# Binding around Cys66 on a PepSY domain protein

Cys66 is the only cysteine in the target, a PepSY domain-containing protein from Pasteurella atlantica, and it lies on a β-strand with Asp64, Ile67 and Lys68 close by in sequence. The chain shown may be one domain of a longer protein.

Target sequence: MEEGDLAGSIKVVEKFSTEKAMLNRIWNLKEVQASNQYVVNKSNGKRKLKLLISKSPSKKENTDYCIKVVEDNGTNYVTHYNFVIYPESGKIMYLDVITGEEIELTDWRKSQDQ

The binder is an antibody Fv with a heavy chain variable domain (HC) and a light chain variable domain (LC). Residues are numbered sequentially along each chain. The model gives the starting design no settled position on the target, so its contacts cannot be described.

Starting design: VH: EVQLVESGGGLVQPGGSLRLSCAASGFDIDDYSMHWVRQAPGKGLEWVASILAGRSAKSYADSVKGRFTISADTSKNTAYLQMNSLRAEDTAVYYCARALQPRRQTGSGGGLAYWGQGTLVTVSS VL: DIQMTQSPSSLSASVGDRVTITCRASQSIGNYLAWYQQKPGKAPKLLIYSADKLQSGVPSRFSGSRSGTDFTLTISSLQPEDFATYYCQQGRFKPITFGQGTKVEIK

All structures and outcomes here are computed by a structure prediction model, and no experiment has tested them.

## CDR loops of both chains

The first mutant carries HC His35Phe in CDR-H1, HC Ser108Arg in CDR-H3 and LC Ile96Trp in CDR-L3. The modelled interface deteriorates relative to the starting design, which remains the best design so far. The substitutions bring larger aromatic groups to two positions and a positive charge to the third. Neither design has a reliable binding position, so contacts cannot explain the loss or divide it among the three.

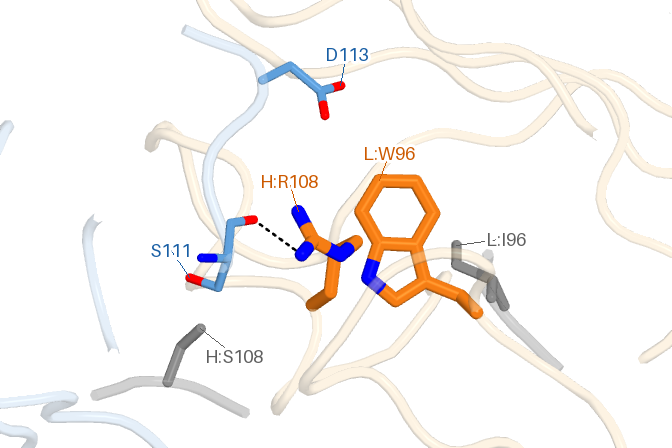
Close-up of HC Ser108Arg and LC Ile96Trp, with the old side chains gray, the new ones orange and target residues Ser111 and Asp113 blue. Each close-up shows one of several predicted models, with close polar atoms joined by dashes; the text counts only contacts that most of the models share.

HC Ser50Gly and Arg55Gln, both in CDR-H2, are combined with HC Gly107Glu in CDR-H3. This mutant shows a predicted loss, and the starting design is retained. Arg55Gln removes a positive charge while Gly107Glu adds a negative one, but the model still does not place the binder with confidence. Which target residues these side chains would meet therefore stays open.

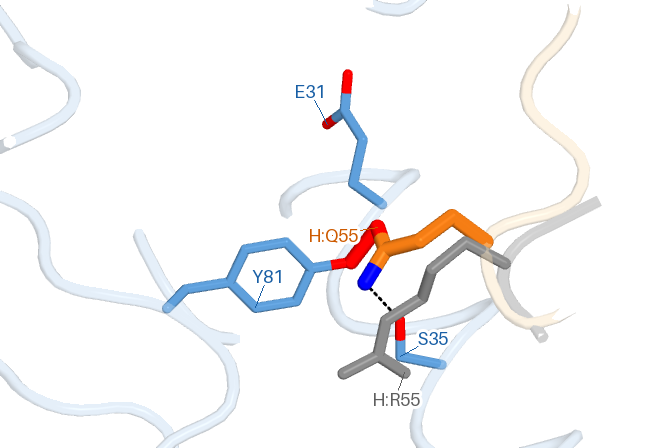
Close-up of HC Arg55Gln, with target residues Glu31, Ser35 and Tyr81.

HC Ala57Val in CDR-H2 and HC Arg104Glu in CDR-H3 form the next mutant. It ranks below the starting design, a plain predicted loss. Valine enlarges a small apolar side chain, whereas glutamate reverses the charge at position 104. With no dependable contacts before or after, the effect of either change cannot be read from the structure.

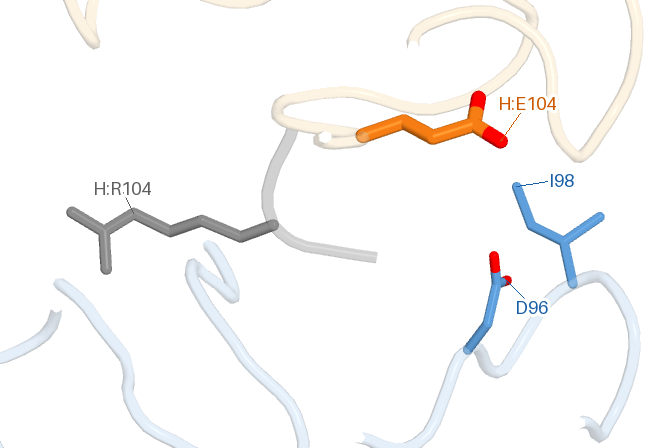
Close-up of HC Arg104Glu, with target residues Asp96 and Ile98.

HC Lys58Val in CDR-H2 is paired with HC Arg104Ile in CDR-H3. The modelled interface deteriorates, and neither substitution is kept. Both replace a positively charged side chain with an apolar one. The binding position remains uncertain, so the model offers no contact that accounts for the result.

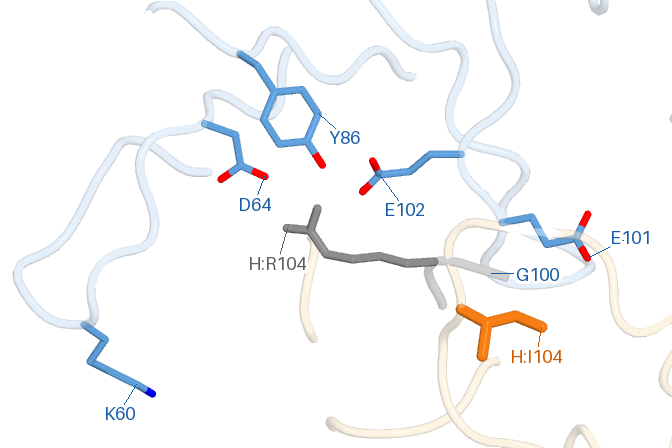
Close-up of HC Arg104Ile, with target residues Lys60, Asp64, Tyr86, Gly100, Glu101 and Glu102.

## CDR-H1 and the middle of CDR-H3

HC Ser33Thr in CDR-H1 and HC Gln105Phe in CDR-H3 are introduced together. The modelled interface improves greatly, and both substitutions carry forward in the new best design so far. The binder now has a well-defined predicted position. The Thr33 side chain hydrogen-bonds to the backbone of target Val97 and rests against Ile98, while Phe105 makes only slight contact with Glu101. Threonine keeps serine's hydroxyl and adds a methyl group, which plausibly suits this mix of polar backbone and apolar side chain. The pair is not separated, so the gain cannot be assigned to Thr33 alone.

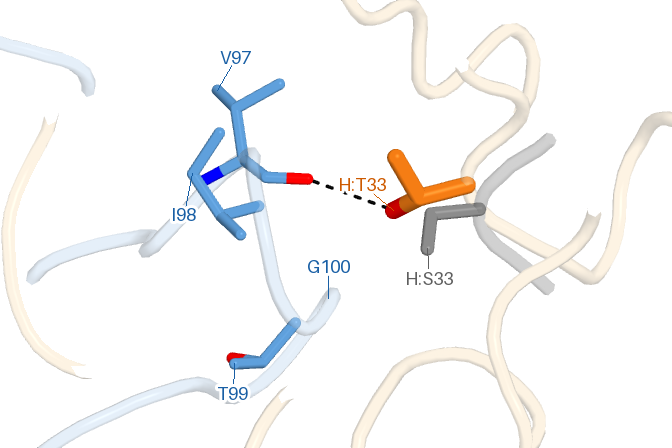
Close-up of HC Ser33Thr, with target residues Val97, Ile98, Thr99 and Gly100.

## CDR-H2 and CDR-L3

The substitutions HC Arg55Phe and Ser56Pro in CDR-H2 accompany LC Gly91Phe in CDR-L3. The mutant suffers a large predicted loss, and the model no longer settles on a binding position. In the best design so far, Arg55 forms salt bridges with Asp64 and Glu102, hydrogen-bonds to Ser56 and Tyr86, and lies against Cys66, Val84 and Leu95. HC Ser56 contributes a hydrogen bond from its own backbone to Lys68, and LC Gly91 lightly meets Ile98 and Thr99. Phenylalanine has no charge with which to replace the Arg55 salt bridges, a likely contributor to the loss, although all three substitutions change together.

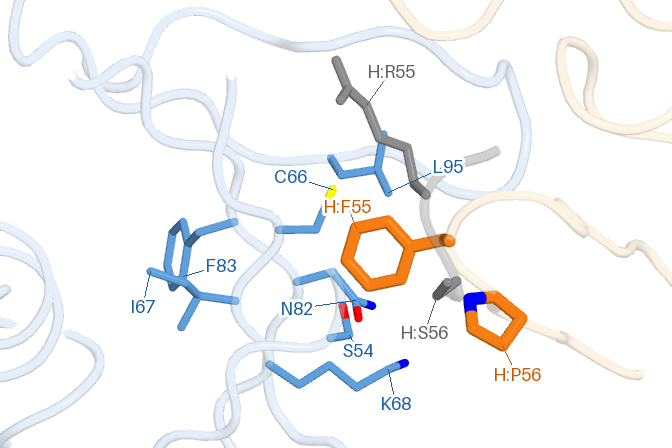
Close-up of HC Arg55Phe and Ser56Pro, with target residues Ser54, Cys66, Ile67, Lys68, Asn82, Phe83 and Leu95.

HC Asp30Asn in CDR-H1 and LC Gly91Ala in CDR-L3 make up the next mutant. The predicted interface is essentially unchanged, and the best design so far stays in place. Asp30 has no lasting contact with the target beforehand; Asn30 gains only a light one with Pro57. LC residue 91 keeps its slight contacts with Ile98 and Thr99 whether it is glycine or alanine. These small differences are consistent with the flat outcome.

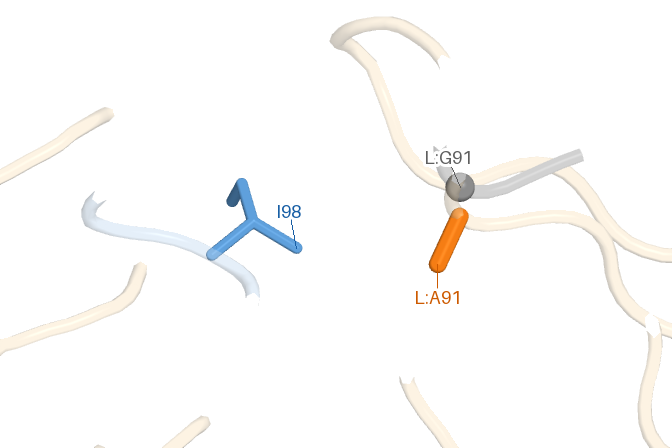
Close-up of LC Gly91Ala, with target residue Ile98.

HC Gly110Ala in CDR-H3 and LC Arg92Tyr in CDR-L3 are tested together. The modelled interface deteriorates sharply and its binding position is lost. Beforehand, HC Gly110 lightly meets Thr99, and LC Arg92 lies at the margin near Asp96 and Ser111. Tyrosine removes the positive charge beside Asp96, but such slight contacts do not explain so large a loss.

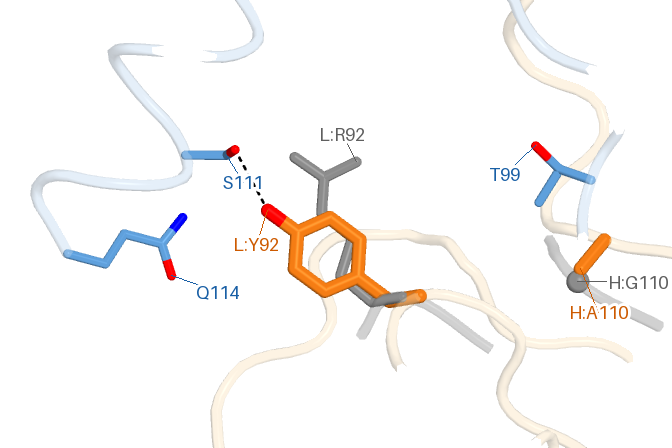
Close-up of LC Arg92Tyr and HC Gly110Ala, with target residues Thr99, Ser111 and Gln114.

## CDR-H3 and its neighbours

HC Thr106Ser and Gly107Ala in CDR-H3 are joined by LC Tyr32Phe in CDR-L1. A large predicted loss follows, again without a settled position for the mutant. In the best design so far, HC Thr106 packs against Glu101, with Gly107 lightly alongside. LC Tyr32 lies against Thr99 and Glu101 and hydrogen-bonds to Glu101. Phenylalanine keeps the ring but lacks the hydroxyl, so losing that hydrogen bond may contribute. The two HC changes prevent a firmer assignment.

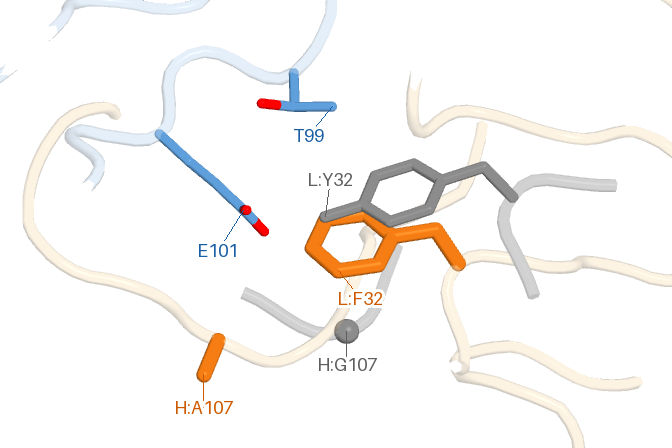
Close-up of LC Tyr32Phe and HC Gly107Ala, with target residues Thr99 and Glu101.

This mutant combines HC Thr33Asp in CDR-H1, Arg55Leu in CDR-H2 and Thr106Gln in CDR-H3. It fares far worse than the best design so far, and its predicted position is unreliable. The established contacts at stake are Thr33 with Val97 and Ile98, Arg55 with Asp64, Glu102 and the nearby apolar residues, and Thr106 with Glu101. Leucine can offer apolar contact but cannot replace arginine's salt bridges, which is one plausible reason for the loss. The separate effects remain unknown.

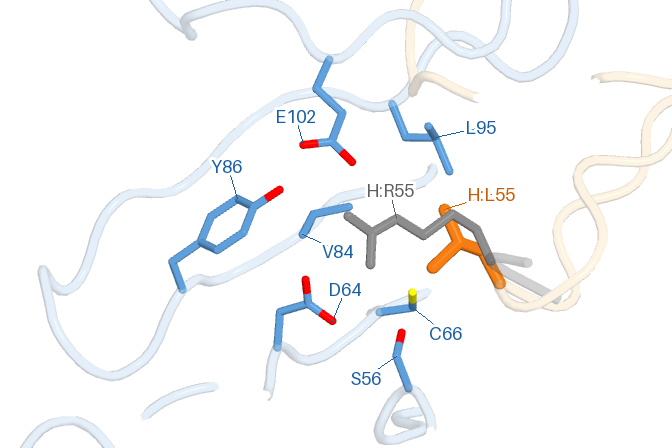
Close-up of HC Arg55Leu, with target residues Ser56, Asp64, Cys66, Val84, Tyr86, Leu95 and Glu102.

## The Cys66 patch and the light-chain edge

HC Arg55Tyr in CDR-H2 is paired with LC Phe93Gly in CDR-L3. The modelled interface improves, and both substitutions enter the best design so far. Tyr55 exchanges arginine's salt bridges for hydrogen bonds to Asp64 and Glu102, keeps contact with Cys66, Val84 and Leu95, and adds packing against Lys55. Its backbone also hydrogen-bonds to Ser54. On the LC, Phe93 had only a slight contact with Ser111, and Gly93 has none that persists. Elsewhere, HC Asp30 gains a salt bridge with Lys60, and HC Arg104 gains a hydrogen bond to Thr63. Tyrosine's combination of aromatic ring and polar hydroxyl plausibly suits this mixed surface, but the LC change is not isolated.

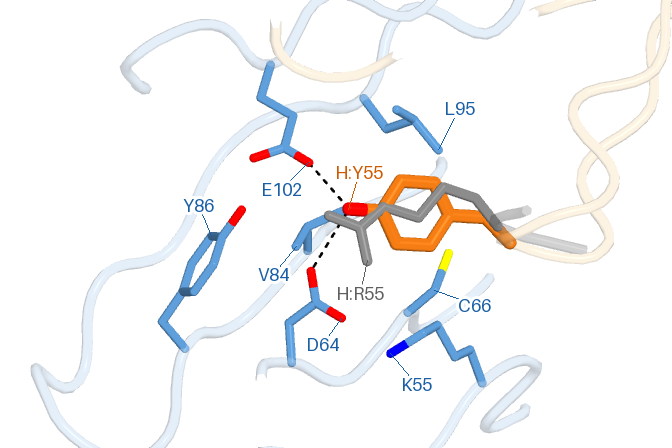
Close-up of HC Arg55Tyr, with target residues Lys55, Asp64, Cys66, Val84, Tyr86, Leu95 and Glu102.

HC Gly54Leu and Tyr55Arg in CDR-H2 are combined with LC Gly91Ser in CDR-L3. The predicted loss is large, although this mutant keeps a defined position. Arg55 regains salt bridges with Asp64 and Glu102 and still meets Cys66, Val84 and Leu95, but the packing on Lys55 is gone. Leu54 trades a light contact with Lys55 for packing on Pro57, while LC residue 91 keeps its slight contacts. HC Ser56 loses its backbone hydrogen bond to Lys68, though the backbone of Arg55 forms one there. HC Gly107 and Ser108 also gain backbone hydrogen bonds to Glu101. Restored charge pairing therefore appears insufficient to offset the other changes.

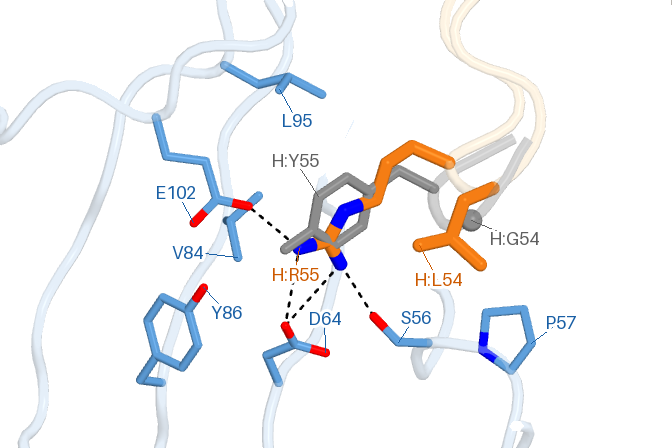
Close-up of HC Tyr55Arg and Gly54Leu, with target residues Ser56, Pro57, Asp64, Val84, Tyr86, Leu95 and Glu102.

## The CDR-H3 arginines and CDR-H2

HC Arg103Leu and Phe105Leu alter two nearby CDR-H3 positions. The modelled interface deteriorates greatly, and no firm position is predicted. Arg103 forms a salt bridge with Glu61 in the best design so far, whereas Phe105 only grazes Glu101. Leucine has no charge to pair with Glu61, so the lost salt bridge is a reasonable partial explanation. Phe105Leu may also matter, despite its predecessor's slight contact.

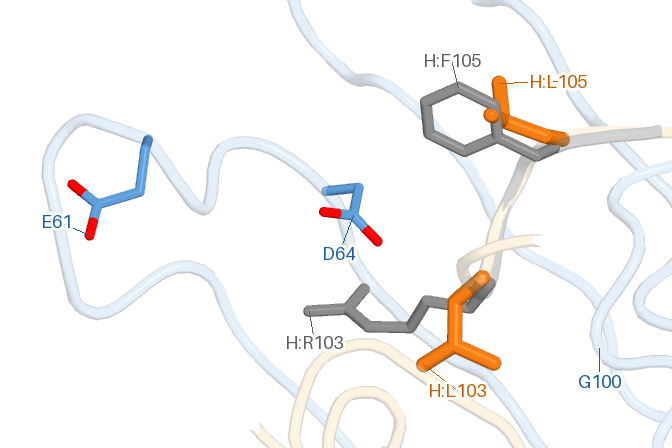
Close-up of HC Arg103Leu and Phe105Leu, with target residues Glu61, Asp64 and Gly100.

HC Tyr55Arg in CDR-H2 is joined by HC Arg104Gly in CDR-H3. This mutant shows a large predicted loss. Arg55 forms salt bridges with Asp64 and Glu102, but Gly104 retains only the backbone-to-backbone hydrogen bond with Gly100. Arg104 previously formed salt bridges with Glu61, Asp64 and Glu102, hydrogen-bonded to Thr63 and Tyr86, and packed against Glu102, all despite lying near the like-charged Lys55. Glycine has no side chain to replace these interactions, a probable contributor alongside the change at position 55.

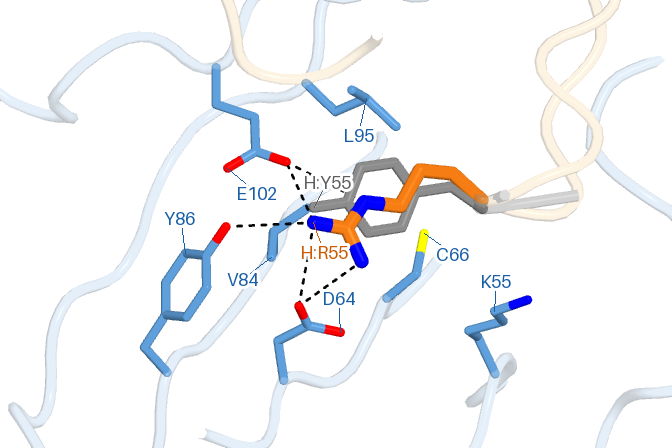
Close-up of HC Tyr55Arg, with target residues Lys55, Asp64, Cys66, Val84, Tyr86, Leu95 and Glu102.

HC Ser56Asp and Lys58Met in CDR-H2 are combined with HC Thr106His in CDR-H3. The modelled interface improves, and all three substitutions carry forward. Asp56 keeps the backbone hydrogen bond to Lys68 and adds a salt bridge with it, a natural match of opposite charges. Met58 lightly meets Lys68 as well as Val97, where Lys58 met only Val97. His106 still packs against Glu101, and its side chain gains a hydrogen bond to the backbone of Glu102. HC Ala57 loses its packing on Val97, so the gain is not uniform, and no single substitution can claim it.

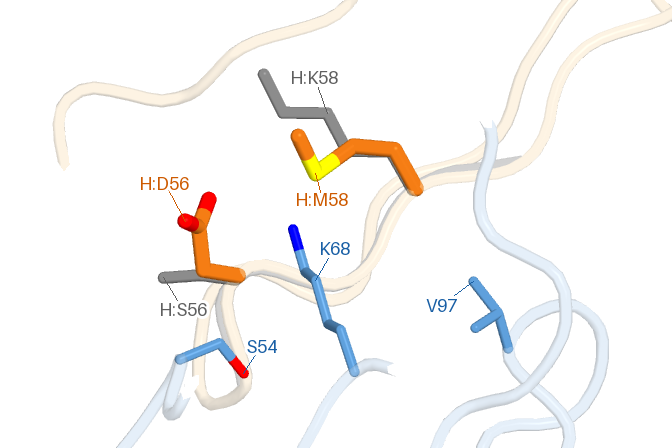
Close-up of HC Ser56Asp and Lys58Met, with target residues Ser54, Lys68 and Val97.

HC Tyr55Arg in CDR-H2, HC Leu112Met in CDR-H3 and LC Lys94Arg in CDR-L3 are assessed together. The result is a plain predicted loss, and the best design so far is unchanged. Arg55 forms salt bridges with Glu61, Asp64 and Glu102 but loses the packing on Lys55 and Cys66. LC Arg94 gains a salt bridge with Asp96 and packing on Ile98, while HC residue 112 has no lasting contact in either form. HC Arg104 loses its salt bridge with Asp64 and its hydrogen bond to Thr63. Competition between two nearby arginines for the same acidic residues may contribute.

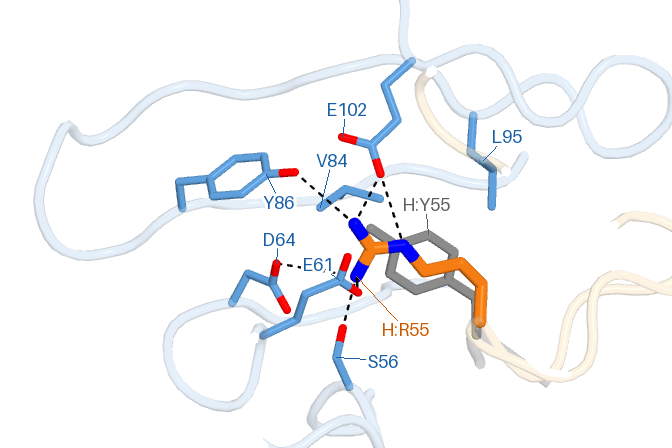
Close-up of HC Tyr55Arg, with target residues Ser56, Glu61, Asp64, Val84, Tyr86, Leu95 and Glu102.

## The complete interface

The best design overall is the mutant that introduces HC Ser56Asp, Lys58Met and Thr106His. It also carries HC Ser33Thr, Arg55Tyr and Gln105Phe, together with LC Phe93Gly. Relative to the starting design, it shows a large predicted gain and a well-defined modelled interface.

Final design: VH: EVQLVESGGGLVQPGGSLRLSCAASGFDIDDYTMHWVRQAPGKGLEWVASILAGYDAMSYADSVKGRFTISADTSKNTAYLQMNSLRAEDTAVYYCARALQPRRFHGSGGGLAYWGQGTLVTVSS VL: DIQMTQSPSSLSASVGDRVTITCRASQSIGNYLAWYQQKPGKAPKLLIYSADKLQSGVPSRFSGSRSGTDFTLTISSLQPEDFATYYCQQGRGKPITFGQGTKVEIK

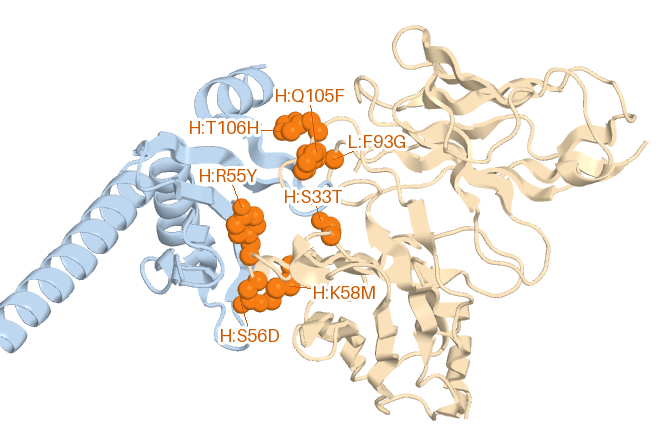
The whole final complex, with the target pale blue, the binder pale orange and the side chains that differ from the starting design shown as orange spheres.

## What this target wants from a binder

The predictions favor a binder that matches a mixed surface, with apolar contacts flanked by charge pairs. At HC position 55, tyrosine is the preferred choice: it reaches Cys66, Val84 and Leu95 while hydrogen-bonding to Asp64 and Glu102. Every return to arginine there ranks lower, and the mutants with phenylalanine or leucine lose their binding position, though other substitutions accompany each one.

The HC arginines at 103 and 104 appear worth keeping for the acidic cluster of Glu61, Asp64 and Glu102. Every mutant that replaces either one fares worse, again always with a partner change. Near Lys68, an acidic side chain at HC position 56 is a sensible match. Around Val97 and Ile98, the model favors threonine at HC position 33, supported by apolar contact from HC Trp47 and LC Ile96. At Glu101 and Glu102, HC His106 and LC Tyr32 supply both packing and hydrogen bonds.

The patterns to avoid are apolar replacements for the CDR-H3 arginines, loss of the hydroxyl at LC position 32, and reliance on charge alone at HC position 55. These remain cautious lessons, because every mutant combines substitutions and some large losses have no clear explanation in the contacts.